The starting design is a 78-residue minibinder set against a HAD domain-containing protein from Pseudomonas.

Target sequence: MRDTPVYQYASFKYENLDMSKLGNNYCIFLDFDGVLHPDRAYMGRKGPVLTGDGDLFMWLPTLEKVLDDFPQCEIVLSTNWVRMLGFKRACKYLPQKISGRVVGATWHSAITRDPDLLNWWDTATRYEQICRYVASTQIENWVAIDDDVEGWPDVSLSRLVACKPQLGLGELDAAMRLREILTGQRRADAIDFRSAKNL

Starting binder: SIEELAKEMLKVYKKGQVFLFTIEFIGVKEKDLKKIAKEFKKELKKLGLKIAKIIIPKDYIILTDKDGKPIIIEVILN

Folding the sequences together gives this model.
């Protein structure tokens, strides 16, 4: 027998939102290795192979379930698979539900034709590679899902779903973190609509 | 009380419309928001609205019914 807590409030107000006017797309920079499957994938003769227990892309269903709640999210591939296989082949490993969201990749084959840019790429951290894409496209709302956490400054950690390489999105904390960040984007869209309404 | 707030929210919770509710709680801390969200779910169920999902981003409680329609609550803490 325990009393229910009584929560007092100082104000209560509400406003009607026009959901048809919500929001800009949120962009997910998506790694594969250590995110969608354990970081044990190697290039075999017939393409990528996962060693040990599990399957390539075994955590894709977790990503799909999260993104079902966020239909406006777009994906940019930030995986070395794009460099190794090419953009089109890397996308073919993804189900249509995910590949239909892909709008680009941080790697582009044109980089190989500029020796200074290629040298920069080979010495850049994952964070720096993502930031180059963000700067060139002026994306404001983005998050990275990655197990490569080297060089992330503290002020940018709010944009990172840091995966453990052997657990990826299979770990509940990573999937919950992704939802928390994307829910903040949906909340910001609601707030932005309210602010834009005042214009 | 949460019961009173739930009743008021349902008076305006109409088909095809979404509302942002802004509530300034007294003496409430961020650690209490999960309990508050569960109390909202309990009271809304008594009033005939089943909540299928609760998400608590910073400064918000988002309750989603089983049809995917959200109730968005902006929480102000002092």
């Amino acid at each position: 027998m325990r009393d229910t807590p009584v929560y007092q409030y100082a104000s209560f107000k509400y406003e009607n939102l026009d959901m048809s006017k919500l929001g800009n797309n949120y962009c997910i920079f998506l790694d594969f290795d250590g995110v969608l499957h354990p970081d044990r994938a190697y290039m075999g003769r017939k393409g990528p192979v996962l060693t040990g227990d599990g399957d390539l892309f075994m955590w894709l269903p977790t990503l799909e379930k999260v993104l079902d709640d966020f239909p406006q999210c777009e994906i940019v591939l930030s995986t070395n698979w794009v460099r190794m296989l090419g953009f089109k082949r890397a996308c073919k490993y993804l189900p249509q539900k995910i590949s239909g969201r892909v709008v680009g990749a941080t790697w582009h084959s044109a980089i190989t034709r500029d020796p200074d840019l290629l040298n920069w790429w080979d010495t850049a951290t994952r964070y720096e590679q993502i930031c180059r894409y963000v700067a060139s496209t002026q994306i404001e709302n983005w998050v990275a899902i990655d197990d490569d956490v080297e060089g992330w400054p503290d002020v940018s950690l709010s944009r990172l779903v840091a995966c453990k390489p052997q657990l990826g999105l299979g770990e509940l904390d990573a999937a919950m973190r992704l939802r928390e960040i994307l829910t903040g984007q949906r909340r910001a869209d609601a707030i932005d609509f309210r602010s834009a309404k005042n214009l | 009380s949460i019961e009173e707030l739930a009743k008021e929210m349902l008076k305006v919770y109409k088909k095809g419309q979404v509302f942002l509710f802004t509530i300034e709680f007294i003496g409430v801390k961020e650690k209490d928001l999960k309990k508050i969200a569960k109390e909202f779910k309990k009271e809304l169920k008594k009033l005939g609205l089943k909540i299928a999902k609760i998400i608590i981003p910073k400064d918000y409680i988002i309750l989603t019914d089983k049809d995917g329609k959200p109730i968005i609550i902006e929480v102000i803490l002092n």

The binder's first strand pairs with the target's N-terminal stretch, making backbone hydrogen bonds from Leu20, Thr22, Glu24 and Ile26 to the target's Glu15, Lys13, Ala10, Ser11 and Gln8. That strand and the binder's first helix also cover the target's aromatic Tyr7, Tyr9, Phe12 and Tyr14.

All structures and changes in binding here are computed, and none is measured. Each trial makes substitutions in the best binder so far, the incumbent, and is compared with it.

Problem: Could glutamate 4 to asparagine, glutamate 8 to lysine, isoleucine 26 to leucine and proline 57 to lysine give the binder a tighter hold?

Solution: No, the predicted hold stays similar, and the incumbent remains. In the first helix, Lys8 adds a hydrogen bond to target Tyr9, while position 4 gives up its faint contact with that residue. Leu26 repeats isoleucine's contacts, and position 57 stays free of the target. Binder Thr22 and Tyr60 lose some packing, so small gains and losses may cancel.

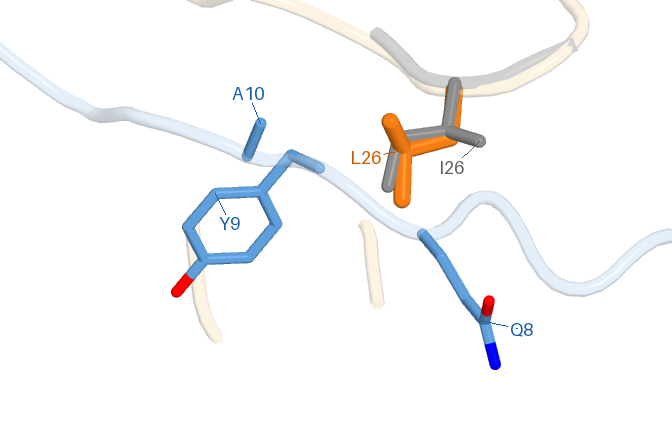
Isoleucine 26 to leucine beside target Gln8, Tyr9 and Ala10, with the old side chain gray, the new one orange and target residues blue. Dashes in these pictures mark polar contacts in a single prediction; the description keeps to bonds found in a majority of the models.

Problem: Is binding better after phenylalanine 19 to asparagine, or not?

Solution: It is predicted to be worse, and the substitution is dropped. Phe19, in the first strand, rests against target Tyr14, Glu15 and Asn16. The variant cannot be placed reliably, but a small polar amide probably fails to replace the ring's broad surface.

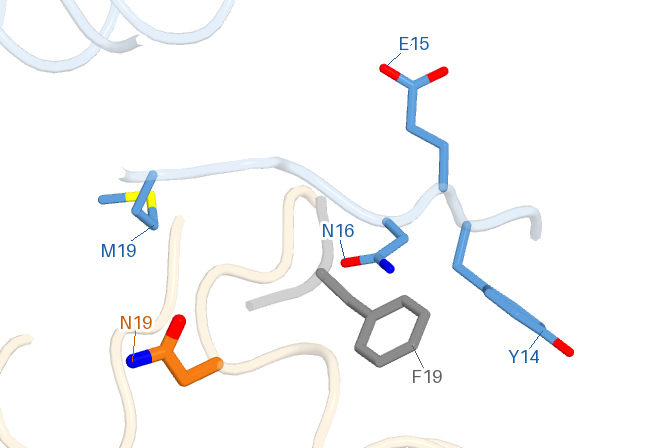
Phenylalanine 19 to asparagine, overlaid on the earlier pose near target Tyr14, Glu15, Asn16 and Met19.

Problem: What is the verdict on lysine 58 to proline?

Solution: Neutral in the prediction, so the incumbent stays. Lys58 lies in a loop with no lasting target contact. The variant's placement is uncertain, leaving any role for proline unclear.

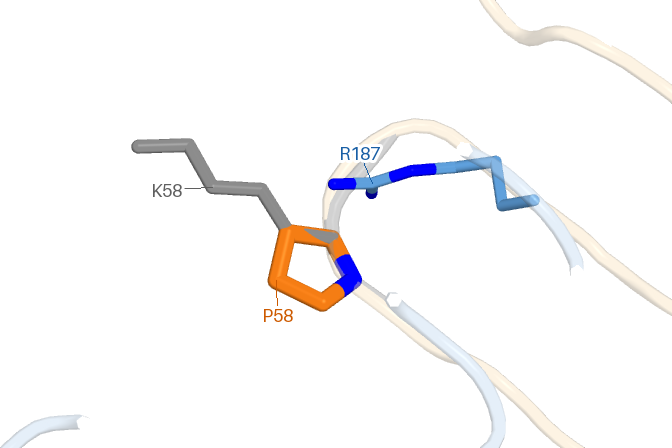
Lysine 58 to proline, overlaid on the earlier pose with target Arg187.

Problem: Do isoleucine 26 to lysine, glutamate 30 to histidine, lysine 53 to glutamate and lysine 58 to proline weaken the interaction?

Solution: No, the modelled interaction tightens greatly, and this becomes the incumbent. The pose shifts, and the binder's second strand and following loop engage another patch. Glu53 meets target Pro153, Pro58 nestles against target Asp116, Leu117 and Trp120, and binder Ile55 reaches target Tyr127, Glu128 and Cys131. Lys26 keeps the backbone bond to target Gln8, His30 makes no steady contact, and binder Leu20 and Thr22 lose packing.

The added patch plausibly explains the gain, with proline's rigid, nonpolar ring suiting the leucine and tryptophan. Yet proline alone was neutral, so the credit belongs to the combination.

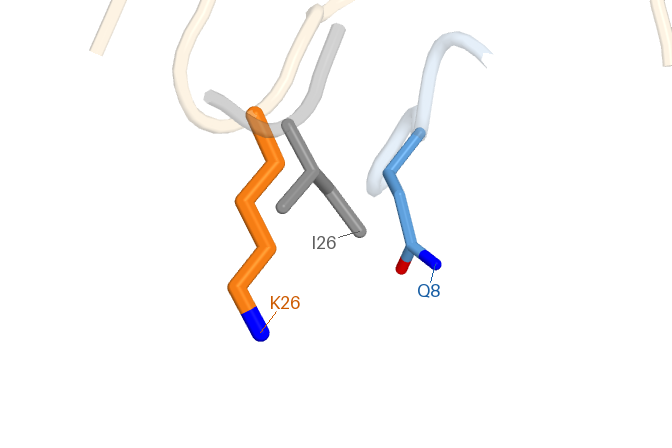
Isoleucine 26 to lysine beside target Gln8, with the old binder overlaid on the new pose.

Problem: After leucine 20 to methionine, does binding go down?

Solution: Yes, predicted binding falls sharply, and the incumbent is kept. Leu20 bonds to target Glu15 through its backbone, which methionine could equally do. The variant has no dependable pose, and the contacts do not explain so large a loss.

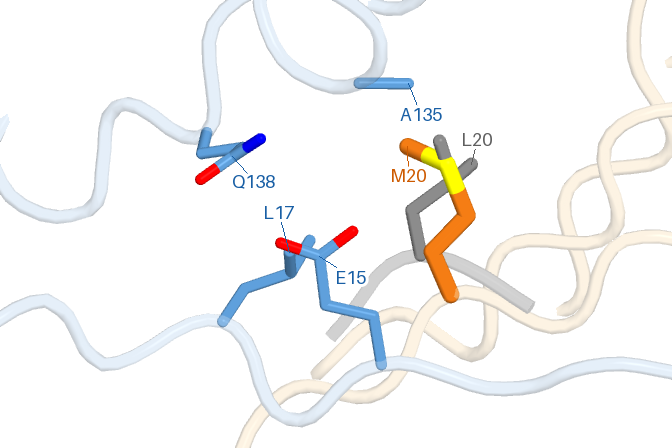
Leucine 20 to methionine near target Glu15, Leu17, Ala135 and Gln138.

Problem: Could isoleucine 23 to tyrosine strengthen the binder's grip?

Solution: No, the computed grip is far looser, and Ile23 stays. It sits midway along the first strand, against target Tyr9 and Phe12. The variant's position is unresolved, but a larger ring with a hydroxyl may crowd this nonpolar spot.

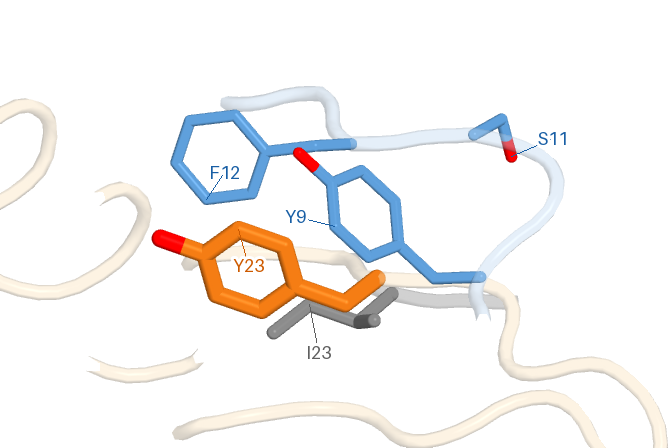
Isoleucine 23 to tyrosine, overlaid on the earlier pose near target Tyr9, Ser11 and Phe12.

Problem: Is binding better after glutamine 17 to asparagine, threonine 22 to tyrosine, isoleucine 36 to valine and isoleucine 55 to glutamate?

Solution: It is predicted to be much worse, and none is kept. Asn17 and Val36 preserve their contacts, and Tyr22 adds packing on target Lys13 and Glu15, with a hydrogen bond to the latter. But Glu55 loses isoleucine's hold on target Tyr127, Glu128 and Cys131. The pose shifts, binder Pro57 leaves target Trp120 and Arg132, and binder Glu53 nears the like-charged target Asp173. An acid at 55 may be unwelcome beside Glu128, though this trial cannot isolate it.

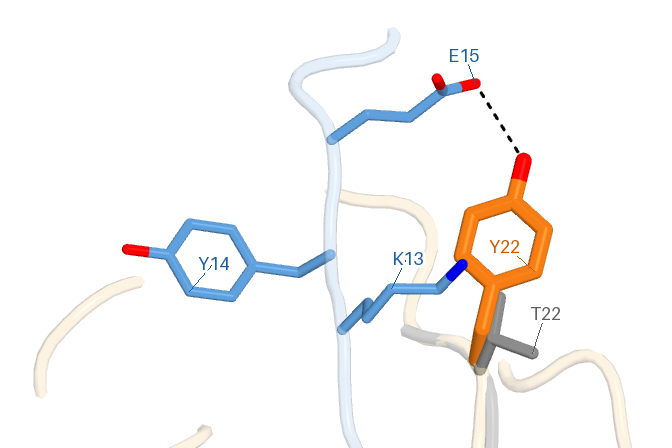
Threonine 22 to tyrosine beside target Lys13, Tyr14 and Glu15, with the old binder overlaid on the new pose.

Problem: What is the verdict on leucine 5 to phenylalanine with phenylalanine 21 to leucine?

Solution: Strongly detrimental in the prediction, so both are discarded. Leu5, in the first helix, touches target Tyr9 and Phe12, while Phe21, in the first strand, touches target Phe12 and Tyr14. No trustworthy pose emerges. Moving the bulk from one position to the other may spoil the fit around Phe12.

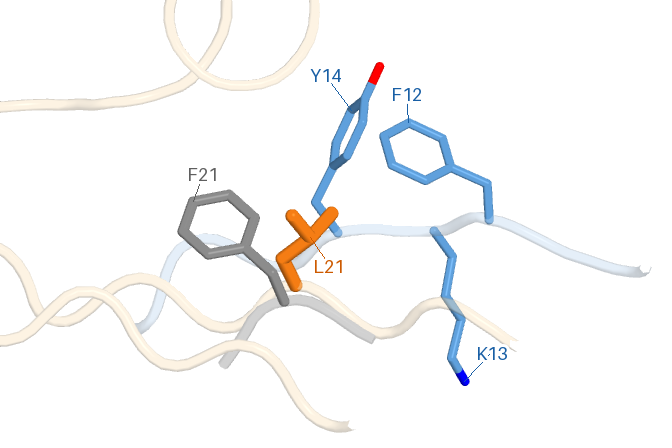
Phenylalanine 21 to leucine beside target Phe12, Lys13 and Tyr14.

Problem: Does glutamate 53 to leucine weaken the interaction?

Solution: Yes, the modelled interaction weakens greatly, and Glu53 is retained. It lies against target Pro153, a contact leucine might seem able to make, yet the variant cannot be placed with confidence. Glutamate's charge or shape may matter in a way the contacts do not reveal.

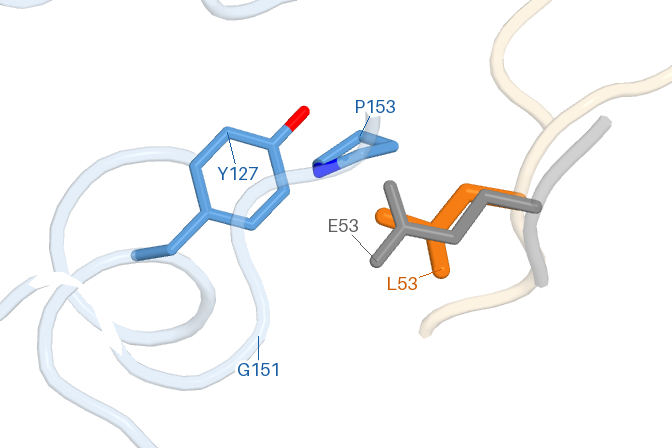
Glutamate 53 to leucine near target Tyr127, Gly151 and Pro153.

Problem: After glycine 68 to isoleucine, does binding go down?

Solution: Yes, predicted binding drops steeply, and the incumbent stands. Gly68, in the fourth strand, only grazes target Val155. The variant's pose is uncertain; a branched side chain may lack room, or the backbone may need glycine's flexibility.

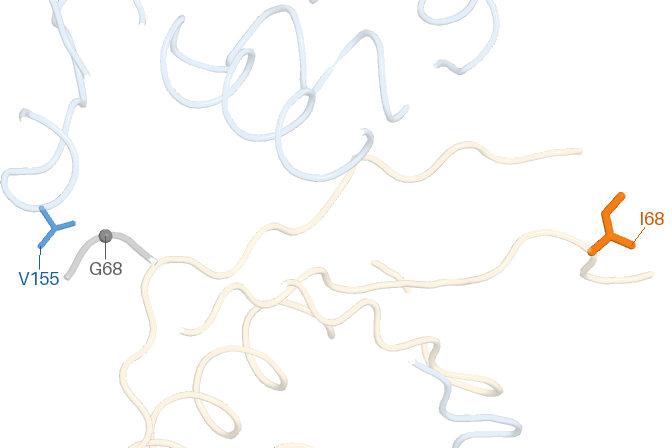
Glycine 68 to isoleucine, overlaid on the earlier pose near target Val155.

Problem: Could isoleucine 56 to tryptophan tighten the hold?

Solution: No, the expected hold is much looser, so Ile56 stays. This loop residue just brushes target Trp120. The variant yields no reliable pose, and its bulky indole may disturb the loop carrying binder Pro57 and Pro58.

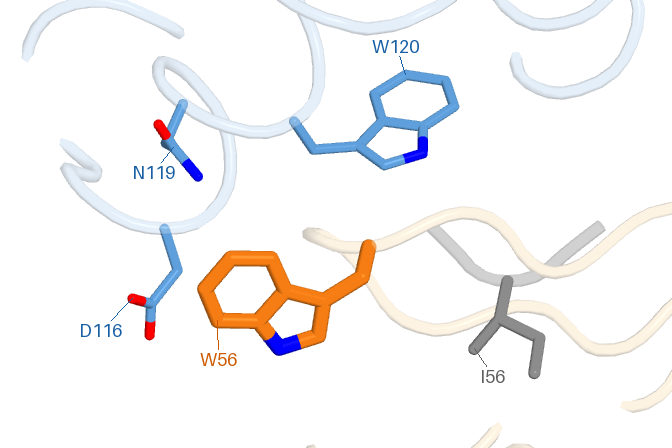
Isoleucine 56 to tryptophan, overlaid on the earlier pose near target Asp116, Asn119 and Trp120.

Problem: Is binding better after phenylalanine 21 to tryptophan, glutamate 24 to aspartate, aspartate 32 to tyrosine and proline 57 to phenylalanine?

Solution: No, it is computed to be far worse, and the set is dropped. Beforehand, Phe21 meets target Phe12 and Tyr14, Glu24 pairs with target Ala10 and Ser11, Asp32 skims target Tyr7, and Pro57 rests on target Trp120 and Arg132. Added bulk or a loosened loop could be responsible, but with no clear pose, no substitution can be singled out.

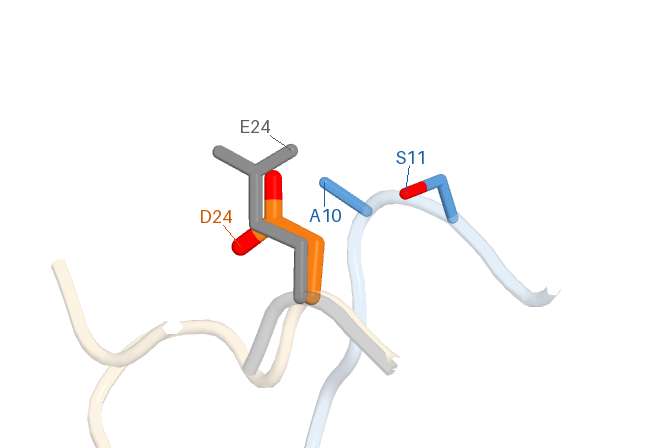
Glutamate 24 to aspartate, overlaid on the earlier pose near target Ala10 and Ser11.

Problem: What is the verdict on leucine 20 to lysine?

Solution: Strongly beneficial in the prediction, making this the new incumbent. Lys20 keeps the backbone bond to target Glu15 and now packs against that residue too. Nearby, binder Gln17 and Phe19 gain backbone bonds to target Leu17 and Glu15, and Phe19 trades contact with target Asn16 for Thr137. Since the similarly long but neutral methionine fared badly, positive charge near Glu15 may be what helps, although no salt bridge appears.

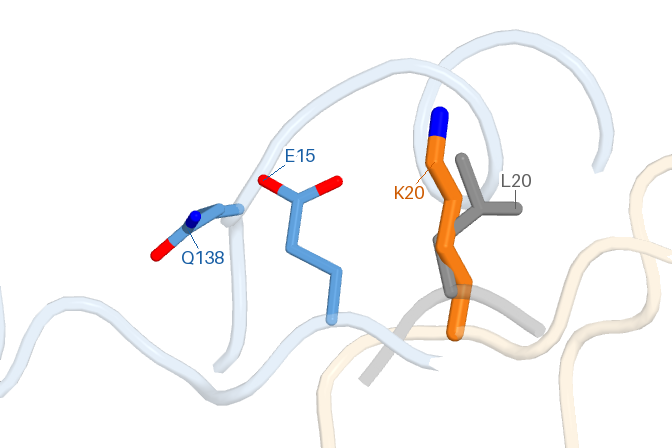
Leucine 20 to lysine beside target Glu15 and Gln138.

Problem: Do glutamate 53 to alanine and isoleucine 62 to valine weaken the interaction?

Solution: Yes, the predicted weakening is large, and neither is kept. Glu53 touches target Pro153, and Ile62, in the third strand, lies on target Cys131 and Ala135. The variant's placement is doubtful. Both side chains shrink, which may leave gaps, but their effects cannot be separated.

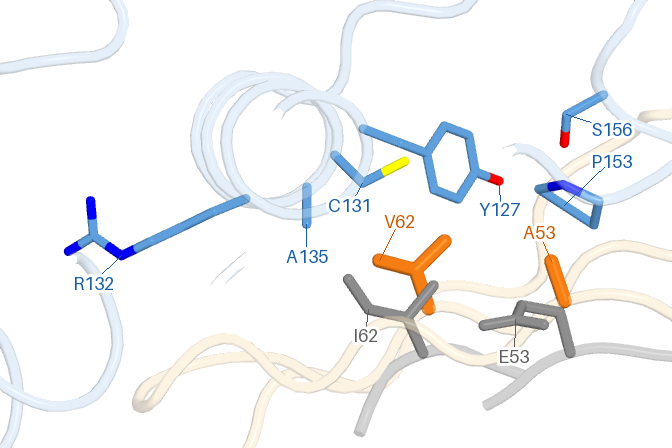
Glutamate 53 to alanine and isoleucine 62 to valine near target Tyr127, Cys131, Arg132, Ala135, Pro153 and Ser156.

Problem: After aspartate 59 to asparagine, does binding go down?

Solution: Yes, it goes down in the model, and the incumbent remains. Asp59, in the loop, forms a salt bridge with target Arg132. Asn59 hardly reaches that arginine, and binder Pro58 loses contact with target Asp116. The two side chains are nearly the same size, so the lost charge is the likely cause.

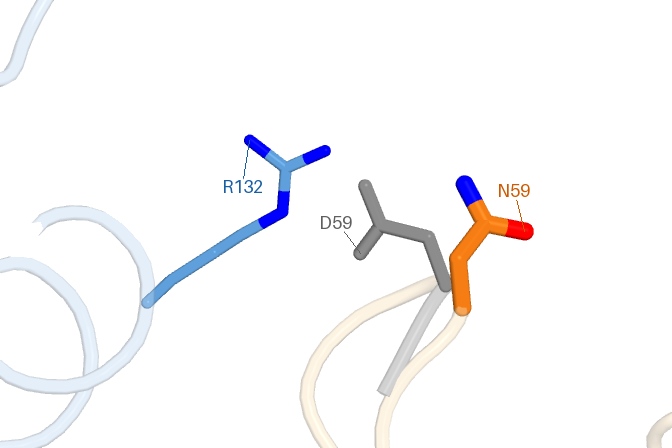
Aspartate 59 to asparagine beside target Arg132.

Problem: Could isoleucine 55 to valine and isoleucine 72 to valine give a tighter hold?

Solution: Yes, the predicted hold is tighter, and both enter the incumbent. Val55 keeps target Glu128 and Cys131 while releasing Tyr127, and Val72, in the fourth strand, still meets target Ala135. Valine is nonpolar and suits strands, and its smaller size may ease the fit, but the contacts do not explain the gain or show which substitution supplies it.

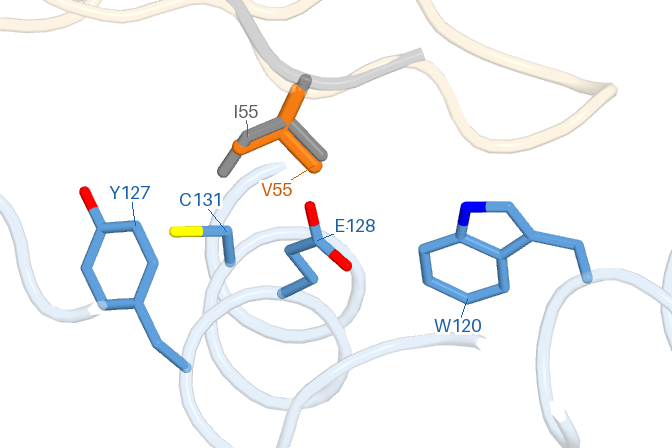
Isoleucine 55 to valine near target Trp120, Tyr127, Glu128 and Cys131.

Problem: Is binding better after phenylalanine 21 to tyrosine and isoleucine 62 to valine, or not?

Solution: It is expected to be far worse, and both are dropped. Tyr21 still contacts target Phe12 and Tyr14, but Val62 loses target Cys131 and scarcely reaches Ala135. Binder Phe19 also loses its backbone bond to target Glu15 and its contact with Thr137. Both trials containing Val62 fare badly, which casts suspicion on the shorter side chain without clearing the new hydroxyl at 21.

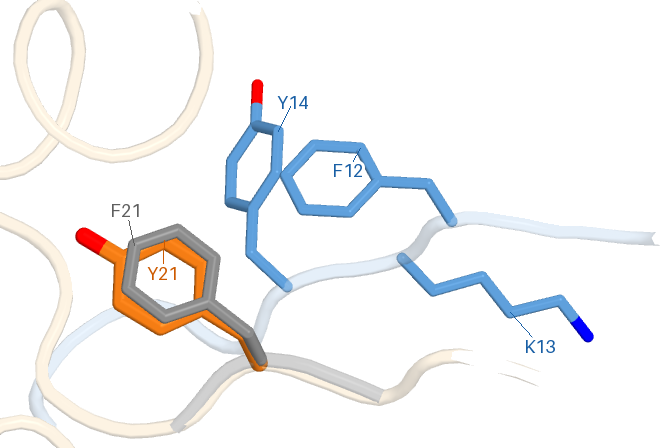
Phenylalanine 21 to tyrosine beside target Phe12, Lys13 and Tyr14.

The best design overall carries Lys20, Lys26, His30, Glu53, Val55, Pro58 and Val72. Its interface is modelled with confidence, and it is predicted to bind far better than the start.

Final binder: SIEELAKEMLKVYKKGQVFKFTIEFKGVKHKDLKKIAKEFKKELKKLGLKIAEIVIPPDYIILTDKDGKPIVIEVILN

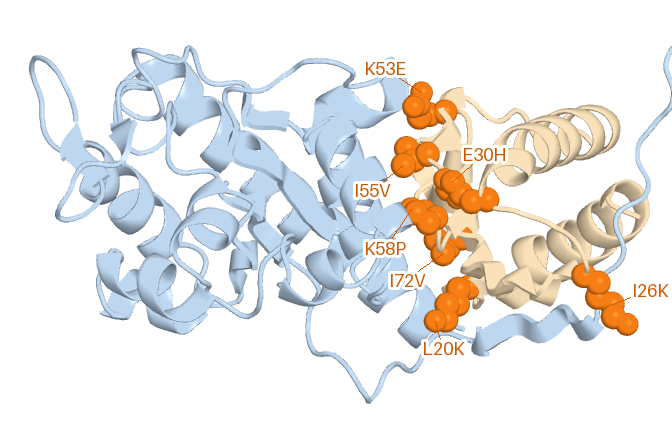
The final complex, with the target pale blue, the binder pale orange and side chains that differ from the start as orange spheres.

The predictions favor a binder that holds two patches of this target. At the first, a binder strand pairs with the target's backbone from Gln8 to Glu15, while nonpolar Ile2, Leu5, Phe21, Ile23 and Phe25 cover the target's aromatic rings. Phe19 offers a broad surface at the strand's start, and lysine is preferred at 20, beside target Glu15.

At the second, they favor compact nonpolar side chains, Val55, Ile62 and Val72, against the target helix bearing Cys131 and Ala135. Binder Pro57 and Pro58 sit against target Trp120, Glu53 beside target Pro153, and Asp59 supplies a negative charge for target Arg132.

The predictions argue against extra bulk at binder positions 23, 56 and 68, asparagine at 19 or 59, methionine at 20 and leucine at 53. Replacing Phe21, shortening Ile62 and placing an acid at 55 also look unfavorable, though each was tried only alongside other substitutions.